Side-chain swaps in a minibinder against a CHRD domain-containing protein

The starting design is an 87-residue helical minibinder that rests its second and third helices against strands and loops of a CHRD domain-containing protein from Cytophagales. All the complexes here are models, and every binding outcome is predicted from them, not measured.

Target sequence: MFNLTINLMKTMNTFSKLAFGLLVSLSFVVGSCSSDDDDDQPSNIVQFQDADITGEEETPPNNSDAMGTFTGSYDRDTKILTYTITHMGITPTNMHFHKGEPGVPGGVVLPIGSSPWTSPINGKTPALNADQEADLLAGRWYVNIHSADFPQGELRGQVVQE

Starting binder: SEEREELIEYLREFFDEKLEEVRDRLDPYKYKEAEDAAKLAIDAVEDGNPEAFEMYFDFFRDTLVKGGGIPEEEFDEAMERFDEVMG

Modelled complex:
Amino acid sequence: MFNLTINLMKTMNTFSKLAFGLLVSLSFVVGSCSSDDDDDQPSNIVQFQDADITGEEETPPNNSDAMGTFTGSYDRDTKILTYTITHMGITPTNMHFHKGEPGVPGGVVLPIGSSPWTSPINGKTPALNADQEADLLAGRWYVNIHSADFPQGELRGQVVQE
Amino acid sequence: SEEREELIEYLREFFDEKLEEVRDRLDPYKYKEAEDAAKLAIDAVEDGNPEAFEMYFDFFRDTLVKGGGIPEEEFDEAMERFDEVMG
């Protein structure tokens, strides 16, 4: 009986190692299930579609042969959009994010870069306010590249979540 | 804070004054962009967001300097007063 009890305690030590490993694994799984910070960190990063910035998307549309691209990601915790914009065939005089539905012109949200707007432009926004965030996530932001010939904008590209 | 509210009052008057100085000589599209930037700069002070303010203020200044013929140094006092309050 006592030798069986000692062997059971050795078996319990093996089970304690398995139970400790299982408890550690269970604690890891439970922590993952119960914490938004653990499993939701990738969900806090919003990816945007790679967007073409074109004259066809302008309001009104134009037949410019220039083009650009937008890529970006948004961190819901920091409220910062990080982006890269390219352009070719245009001499920018200004560049902004604007608020507007596709096909609708709108006001400036944030300036992008500064003269001479050498491509590529890598940027980060300041922390967005709640209205700016809501518009961004709803696809109501667009990139607008202005030129001397098109002071209201030559090229437009909508910023839309993947 | 009372200091932030006083800064906002000053900045509204500053922006309105500079916009009036360029109303007849700044391209109307550039004028609208500067007006929007001024409103967003005020919103940034209200939100306690100095990085956003500096971005909108710099845009406003550059637009009026380049397109409106305002000497750049006329913006120095406003930025200094902002820095004193918001740091």

On binder helix 2, Y29 lies against target Q152, while E33 hydrogen-bonds to target N94 and touches H96 and V108. Binder N49, in the following loop, bonds to the backbone of target A127. On helix 3, E51, A52 and M55 gather around target P126, and M55, Y56 and F59 around target P111. Each variant is compared with its parent, the best design so far, and swaps always name binder residues.

The first variant is E33P/A52K, replacing the glutamate that meets target N94, H96 and V108 and the alanine against target P126. It scores far below the parent, with no reliable bound pose. Proline may distort helix 2 and lysine may crowd the interface, but their effects cannot be separated here.

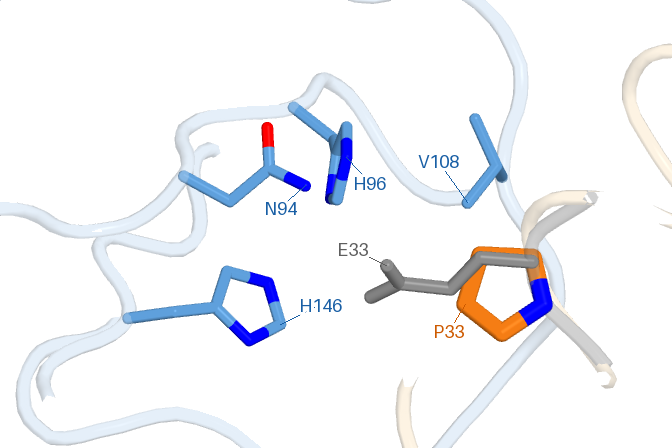
E33P overlaid on the parent's pose near target N94, H96, V108 and H146, with the old side chain gray, the new one orange and target residues blue. The close-ups each come from a single predicted structure, whose polar contacts are dashed; the discussion ignores those that don't recur across predictions.

M55W changes the methionine that spans target P111 and P126. Predicted affinity is much lower, and the model cannot place the binder with confidence. A rigid indole probably fits poorly where a flexible chain could bend between the two proline rings.

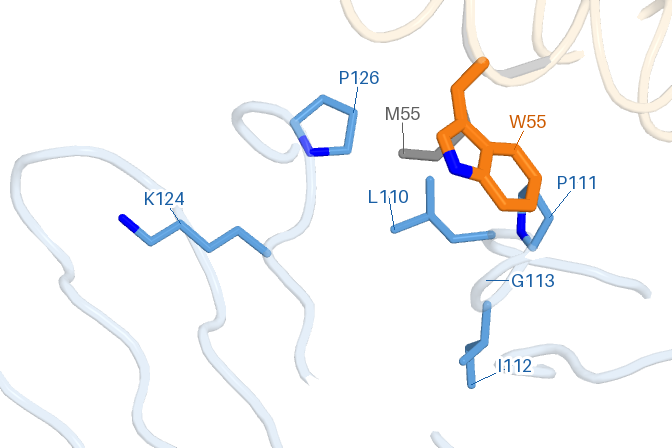
M55W laid onto the parent's pose, with target L110, P111, K124 and P126.

L40N alters a helix 2 leucine that only grazes target V108, V109 and Q132. The variant scores below the parent, and its docking is uncertain. Such light contacts explain little, though in these particular surroundings an amide may not recover the cost of shedding its water.

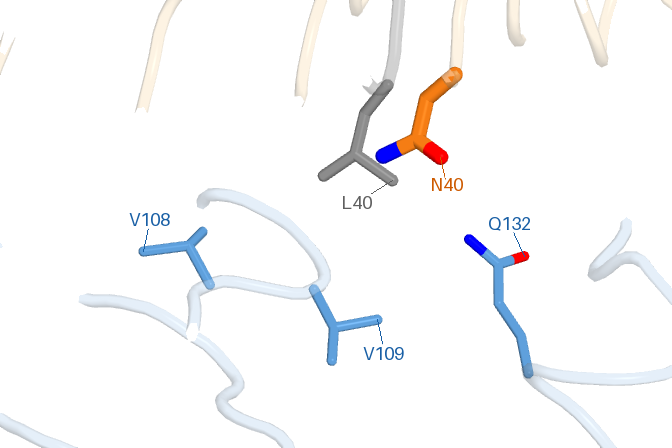
L40N beside target V108, V109 and Q132.

In E51N, the glutamate leaning on target P126 becomes a shorter, neutral residue. Predicted affinity falls far below the parent's, and no dependable pose emerges. Reach or negative charge could matter, although the parent shows no salt bridge from this position.

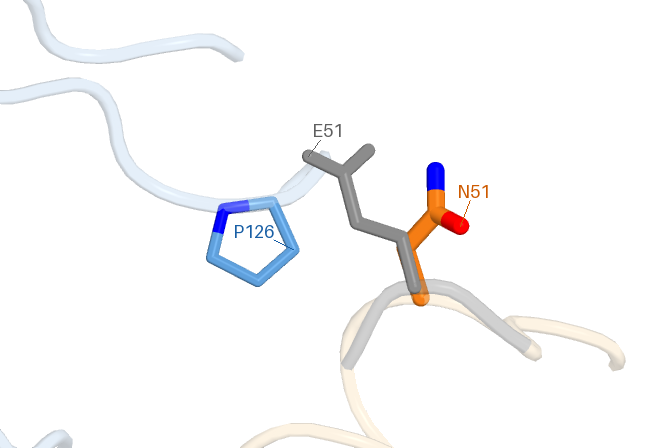
E51N next to target P126.

Y56N replaces a tyrosine that lies against target L110 and P111 and hydrogen-bonds to target Q132 and the V109 backbone. This one scores far lower than the parent. There is no trustworthy pose to inspect, but a small polar residue would likely leave the target's nonpolar patch uncovered.

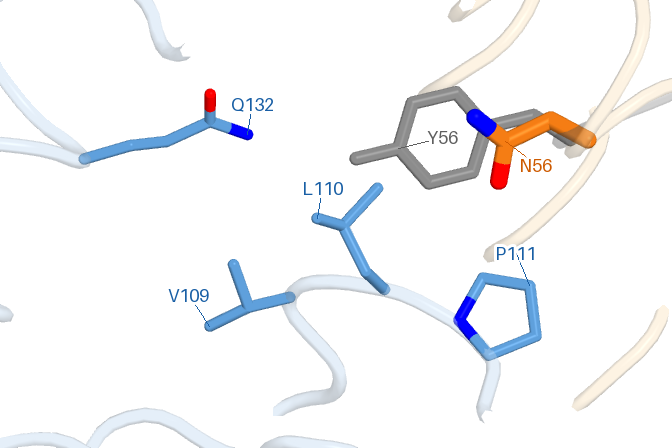
Y56N among target V109, L110, P111 and Q132.

E51V/M55L changes two residues that touch target P126, with the methionine also reaching target P111. The pair gives much lower predicted affinity and an unresolved binding mode. Valine removes a charge and suits helices less well, while leucine is shorter and more branched than methionine. Either could be responsible.

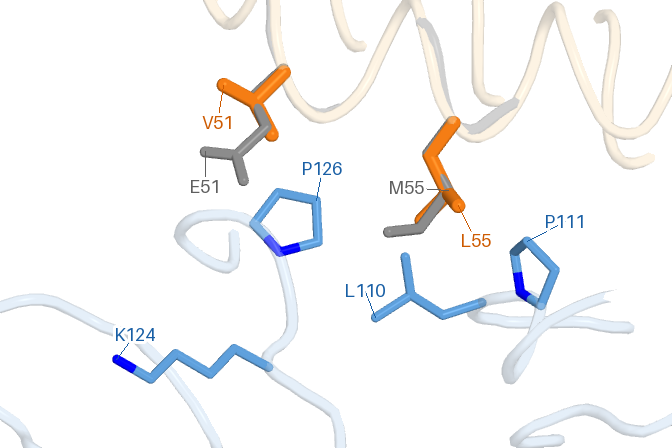
E51V/M55L superimposed on the parent's pose, with target L110, P111, K124 and P126.

E51L puts leucine in place of the glutamate against target P126. It lands far below the parent, again without a convincing pose. Leucine favors helices and could in principle pack against proline, so this result, together with E51N, suggests that the carboxylate itself contributes something.

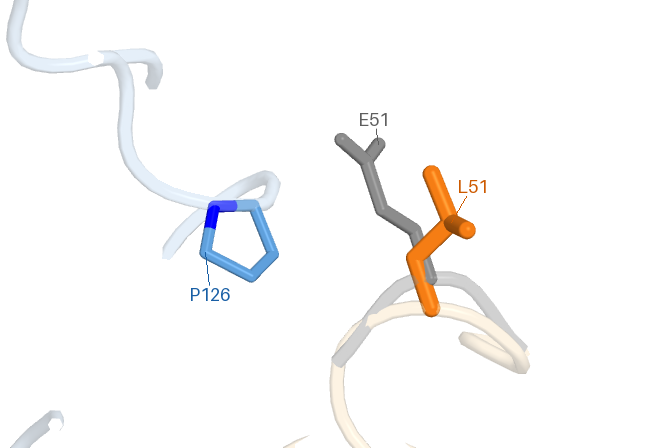
E51L alongside target P126.

K30R exchanges a helix 2 lysine that just brushes target T93 and N94. Predicted affinity is much higher, and this variant becomes the parent. Binder R30 hydrogen-bonds to the backbone of target P151. Since the charge is unchanged, the gain probably comes from geometry: arginine reaches farther, and its flat guanidinium group offers several donors to a loop carbonyl.

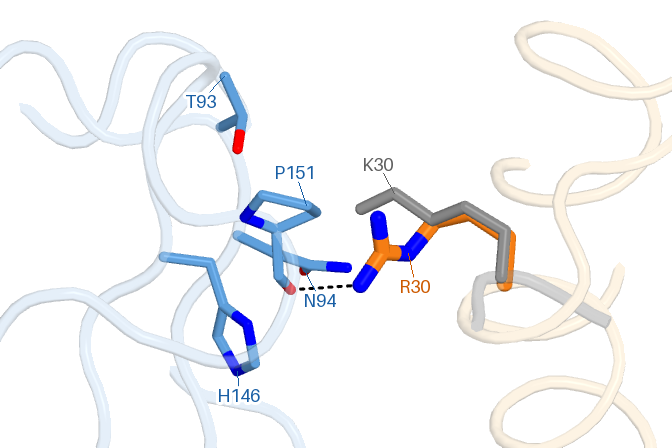
K30R with target T93, N94, H146 and P151.

A52G/Y56Q replaces the alanine on target P126 and the tyrosine that, in this parent, touches target L110 and bonds to V109 and Q132. The variant scores far below the parent and has no well-defined placement. Glycine loses a methyl contact and can loosen a helix, and glutamine offers little nonpolar surface, so both are plausible causes.

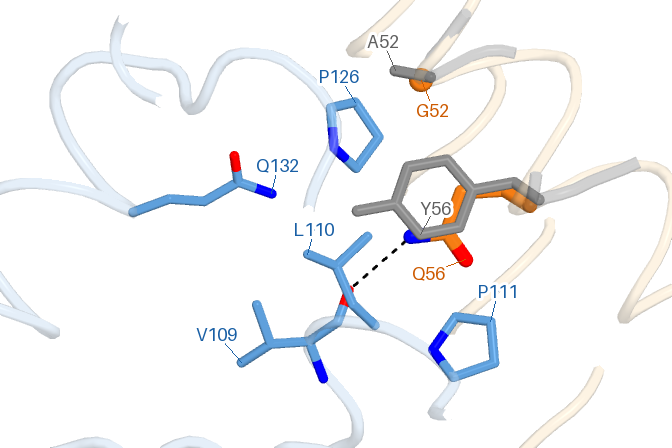
A52G/Y56Q near target V109, L110, P111, P126 and Q132.

D27P changes a binder loop residue that makes no lasting contact with the target. Predicted affinity comes out lower. The proline makes no lasting contact either, although binder Y29 now touches target P151. The contacts do not explain the loss; a change in the loop leading into helix 2 is one possibility.

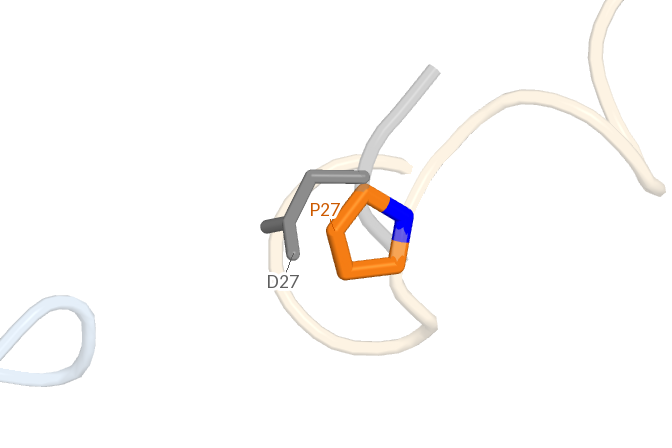
D27P, with no target residue close enough to be drawn.

L40N is next made in the parent carrying K30R, where the leucine still only skims target V108, V109 and Q132. It scores far below that parent, and the pose is unreliable. As before, these surroundings may leave the amide without well-placed partners.

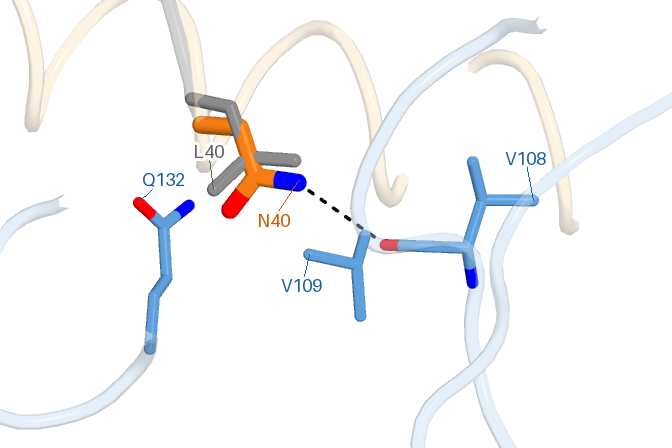
The L40N swap near target V108, V109 and Q132.

E33S shortens the glutamate, which in this parent rests on target H96 and V108 without the earlier bond to N94. The result is much lower predicted affinity and no settled pose. Serine is probably too short to cover those target residues, and it also supports a helix less well.

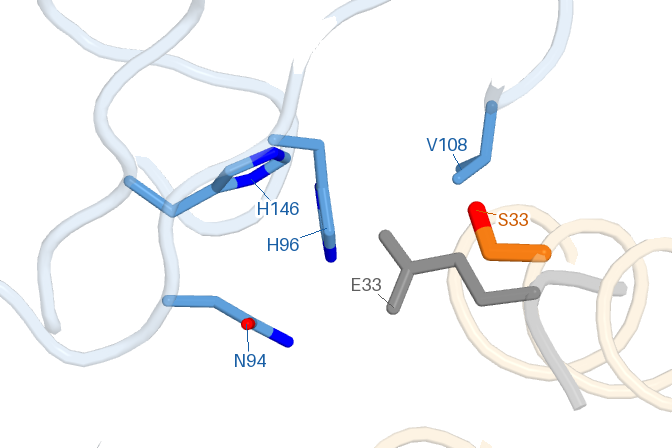
E33S with target N94, H96, V108 and H146.

A52R puts a long, charged side chain where alanine meets target P126. Against the parent it scores far lower, with no credible docking. The likeliest reading is that helix 3 approaches too closely here to admit a large residue, which would also fit the variant containing A52K.

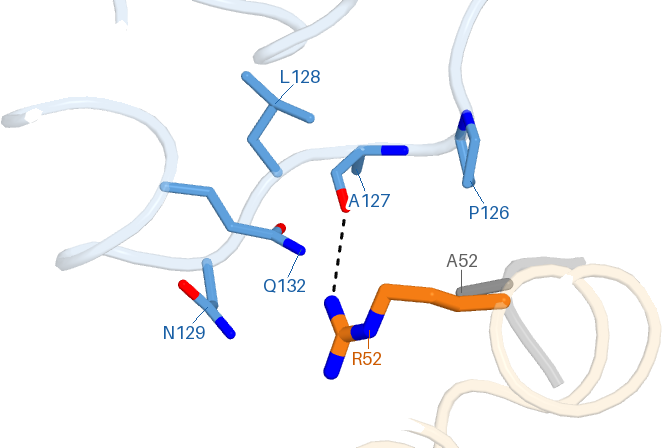
A52R beside target P126, A127, L128, N129 and Q132.

Y56E substitutes an acid for the tyrosine that contacts target L110 and bonds to V109 and Q132. Predicted affinity is far lower, and the binder's position is uncertain. Burying a carboxylate against nonpolar side chains is costly, and every polar replacement tried here is consistent with a need for hydrophobic cover.

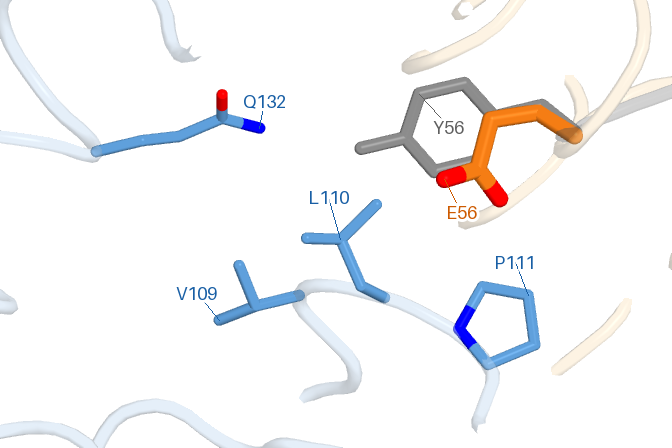
Y56E placed on the parent's pose, with target V109, L110, P111 and Q132.

Y56M/T63I replaces that same tyrosine, with its contacts to target V109, L110 and Q132, and a helix 3 threonine that has no persistent target contact. It scores above the parent, and both swaps are carried forward. Binder M56 lies against target P111, I63 still makes no regular contact, and binder F59 gains a contact with target V108. The tyrosine's hydrogen bonds are gone, suggesting that nonpolar packing matters more at this position. Neither swap is tested alone, however, and I63 could contribute through the binder's own fold.

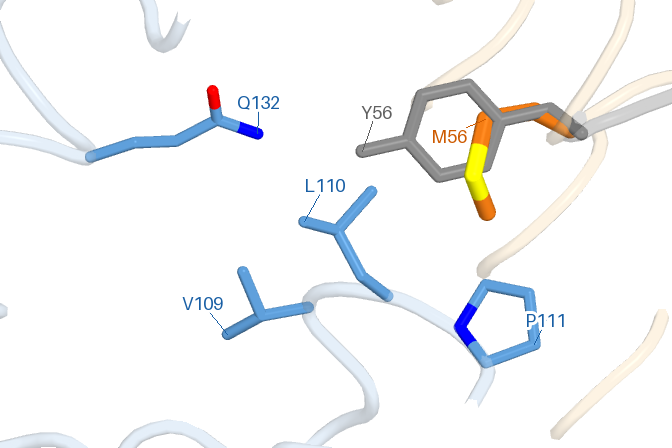
Y56M among target V109, L110, P111 and Q132.

L40N is then made in the K30R/Y56M/T63I parent, where the leucine sits against target V109. Predicted affinity is higher, and the swap is kept. Binder N40 hydrogen-bonds to the backbones of target V108 and V109, and binder D36 gains a contact with target G107. An amide can both donate and accept hydrogen bonds, which suits exposed backbone. This same swap scores lower in both parents containing Y56, whose side chain bonds to the backbone of target V109, so removing the tyrosine may free that site for asparagine. This remains an inference, since T63I also distinguishes the parents.

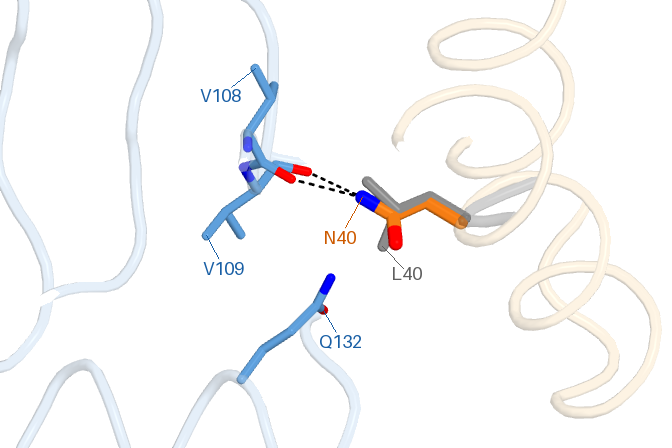
L40N shown with target V108, V109 and Q132.

The best design overall is K30R/L40N/Y56M/T63I, which scores far above the start and has a confidently modeled interface.

Final binder: SEEREELIEYLREFFDEKLEEVRDRLDPYRYKEAEDAAKNAIDAVEDGNPEAFEMMFDFFRDILVKGGGIPEEEFDEAMERFDEVMG

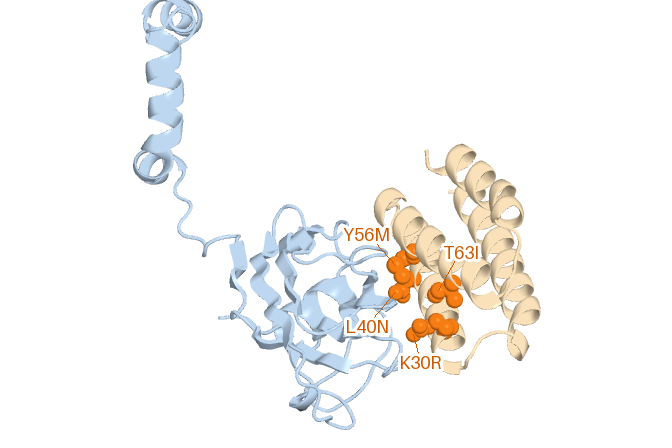
The whole final complex, with the target pale blue, the binder pale orange and the side chains changed by K30R/L40N/Y56M/T63I as orange spheres.

For this target, the predictions favor a closely fitted, mostly nonpolar face on binder helix 3. That means a small alanine at 52 against target P126, a flexible methionine at 55 between target P111 and P126, and a hydrophobic residue at 56 over target L110 and P111, with methionine in the best combination. Glutamate is preferred at 51, for reasons the contacts leave open. Binder F59, never varied, extends the face across target H96, V108 and P111.

On helix 2 they favor polar side chains of the proper reach: arginine at 30 for the backbone of target P151, glutamate at 33 across target H96 and V108, and asparagine at 40 for the backbone of target V108 and V109, the last only alongside Y56M/T63I. Binder Y29, D36, D47 and N49 meet target Q152, V108, N129 and A127 respectively, though their importance is untested.

The predictions disfavor tryptophan at binder position 55, arginine at 52, polar or acidic replacements at 56, serine at 33, proline at 27 and the neutral residues tried at 51. They also disfavor N40 while Y56 is present, plausibly because the two compete for the same stretch of target backbone.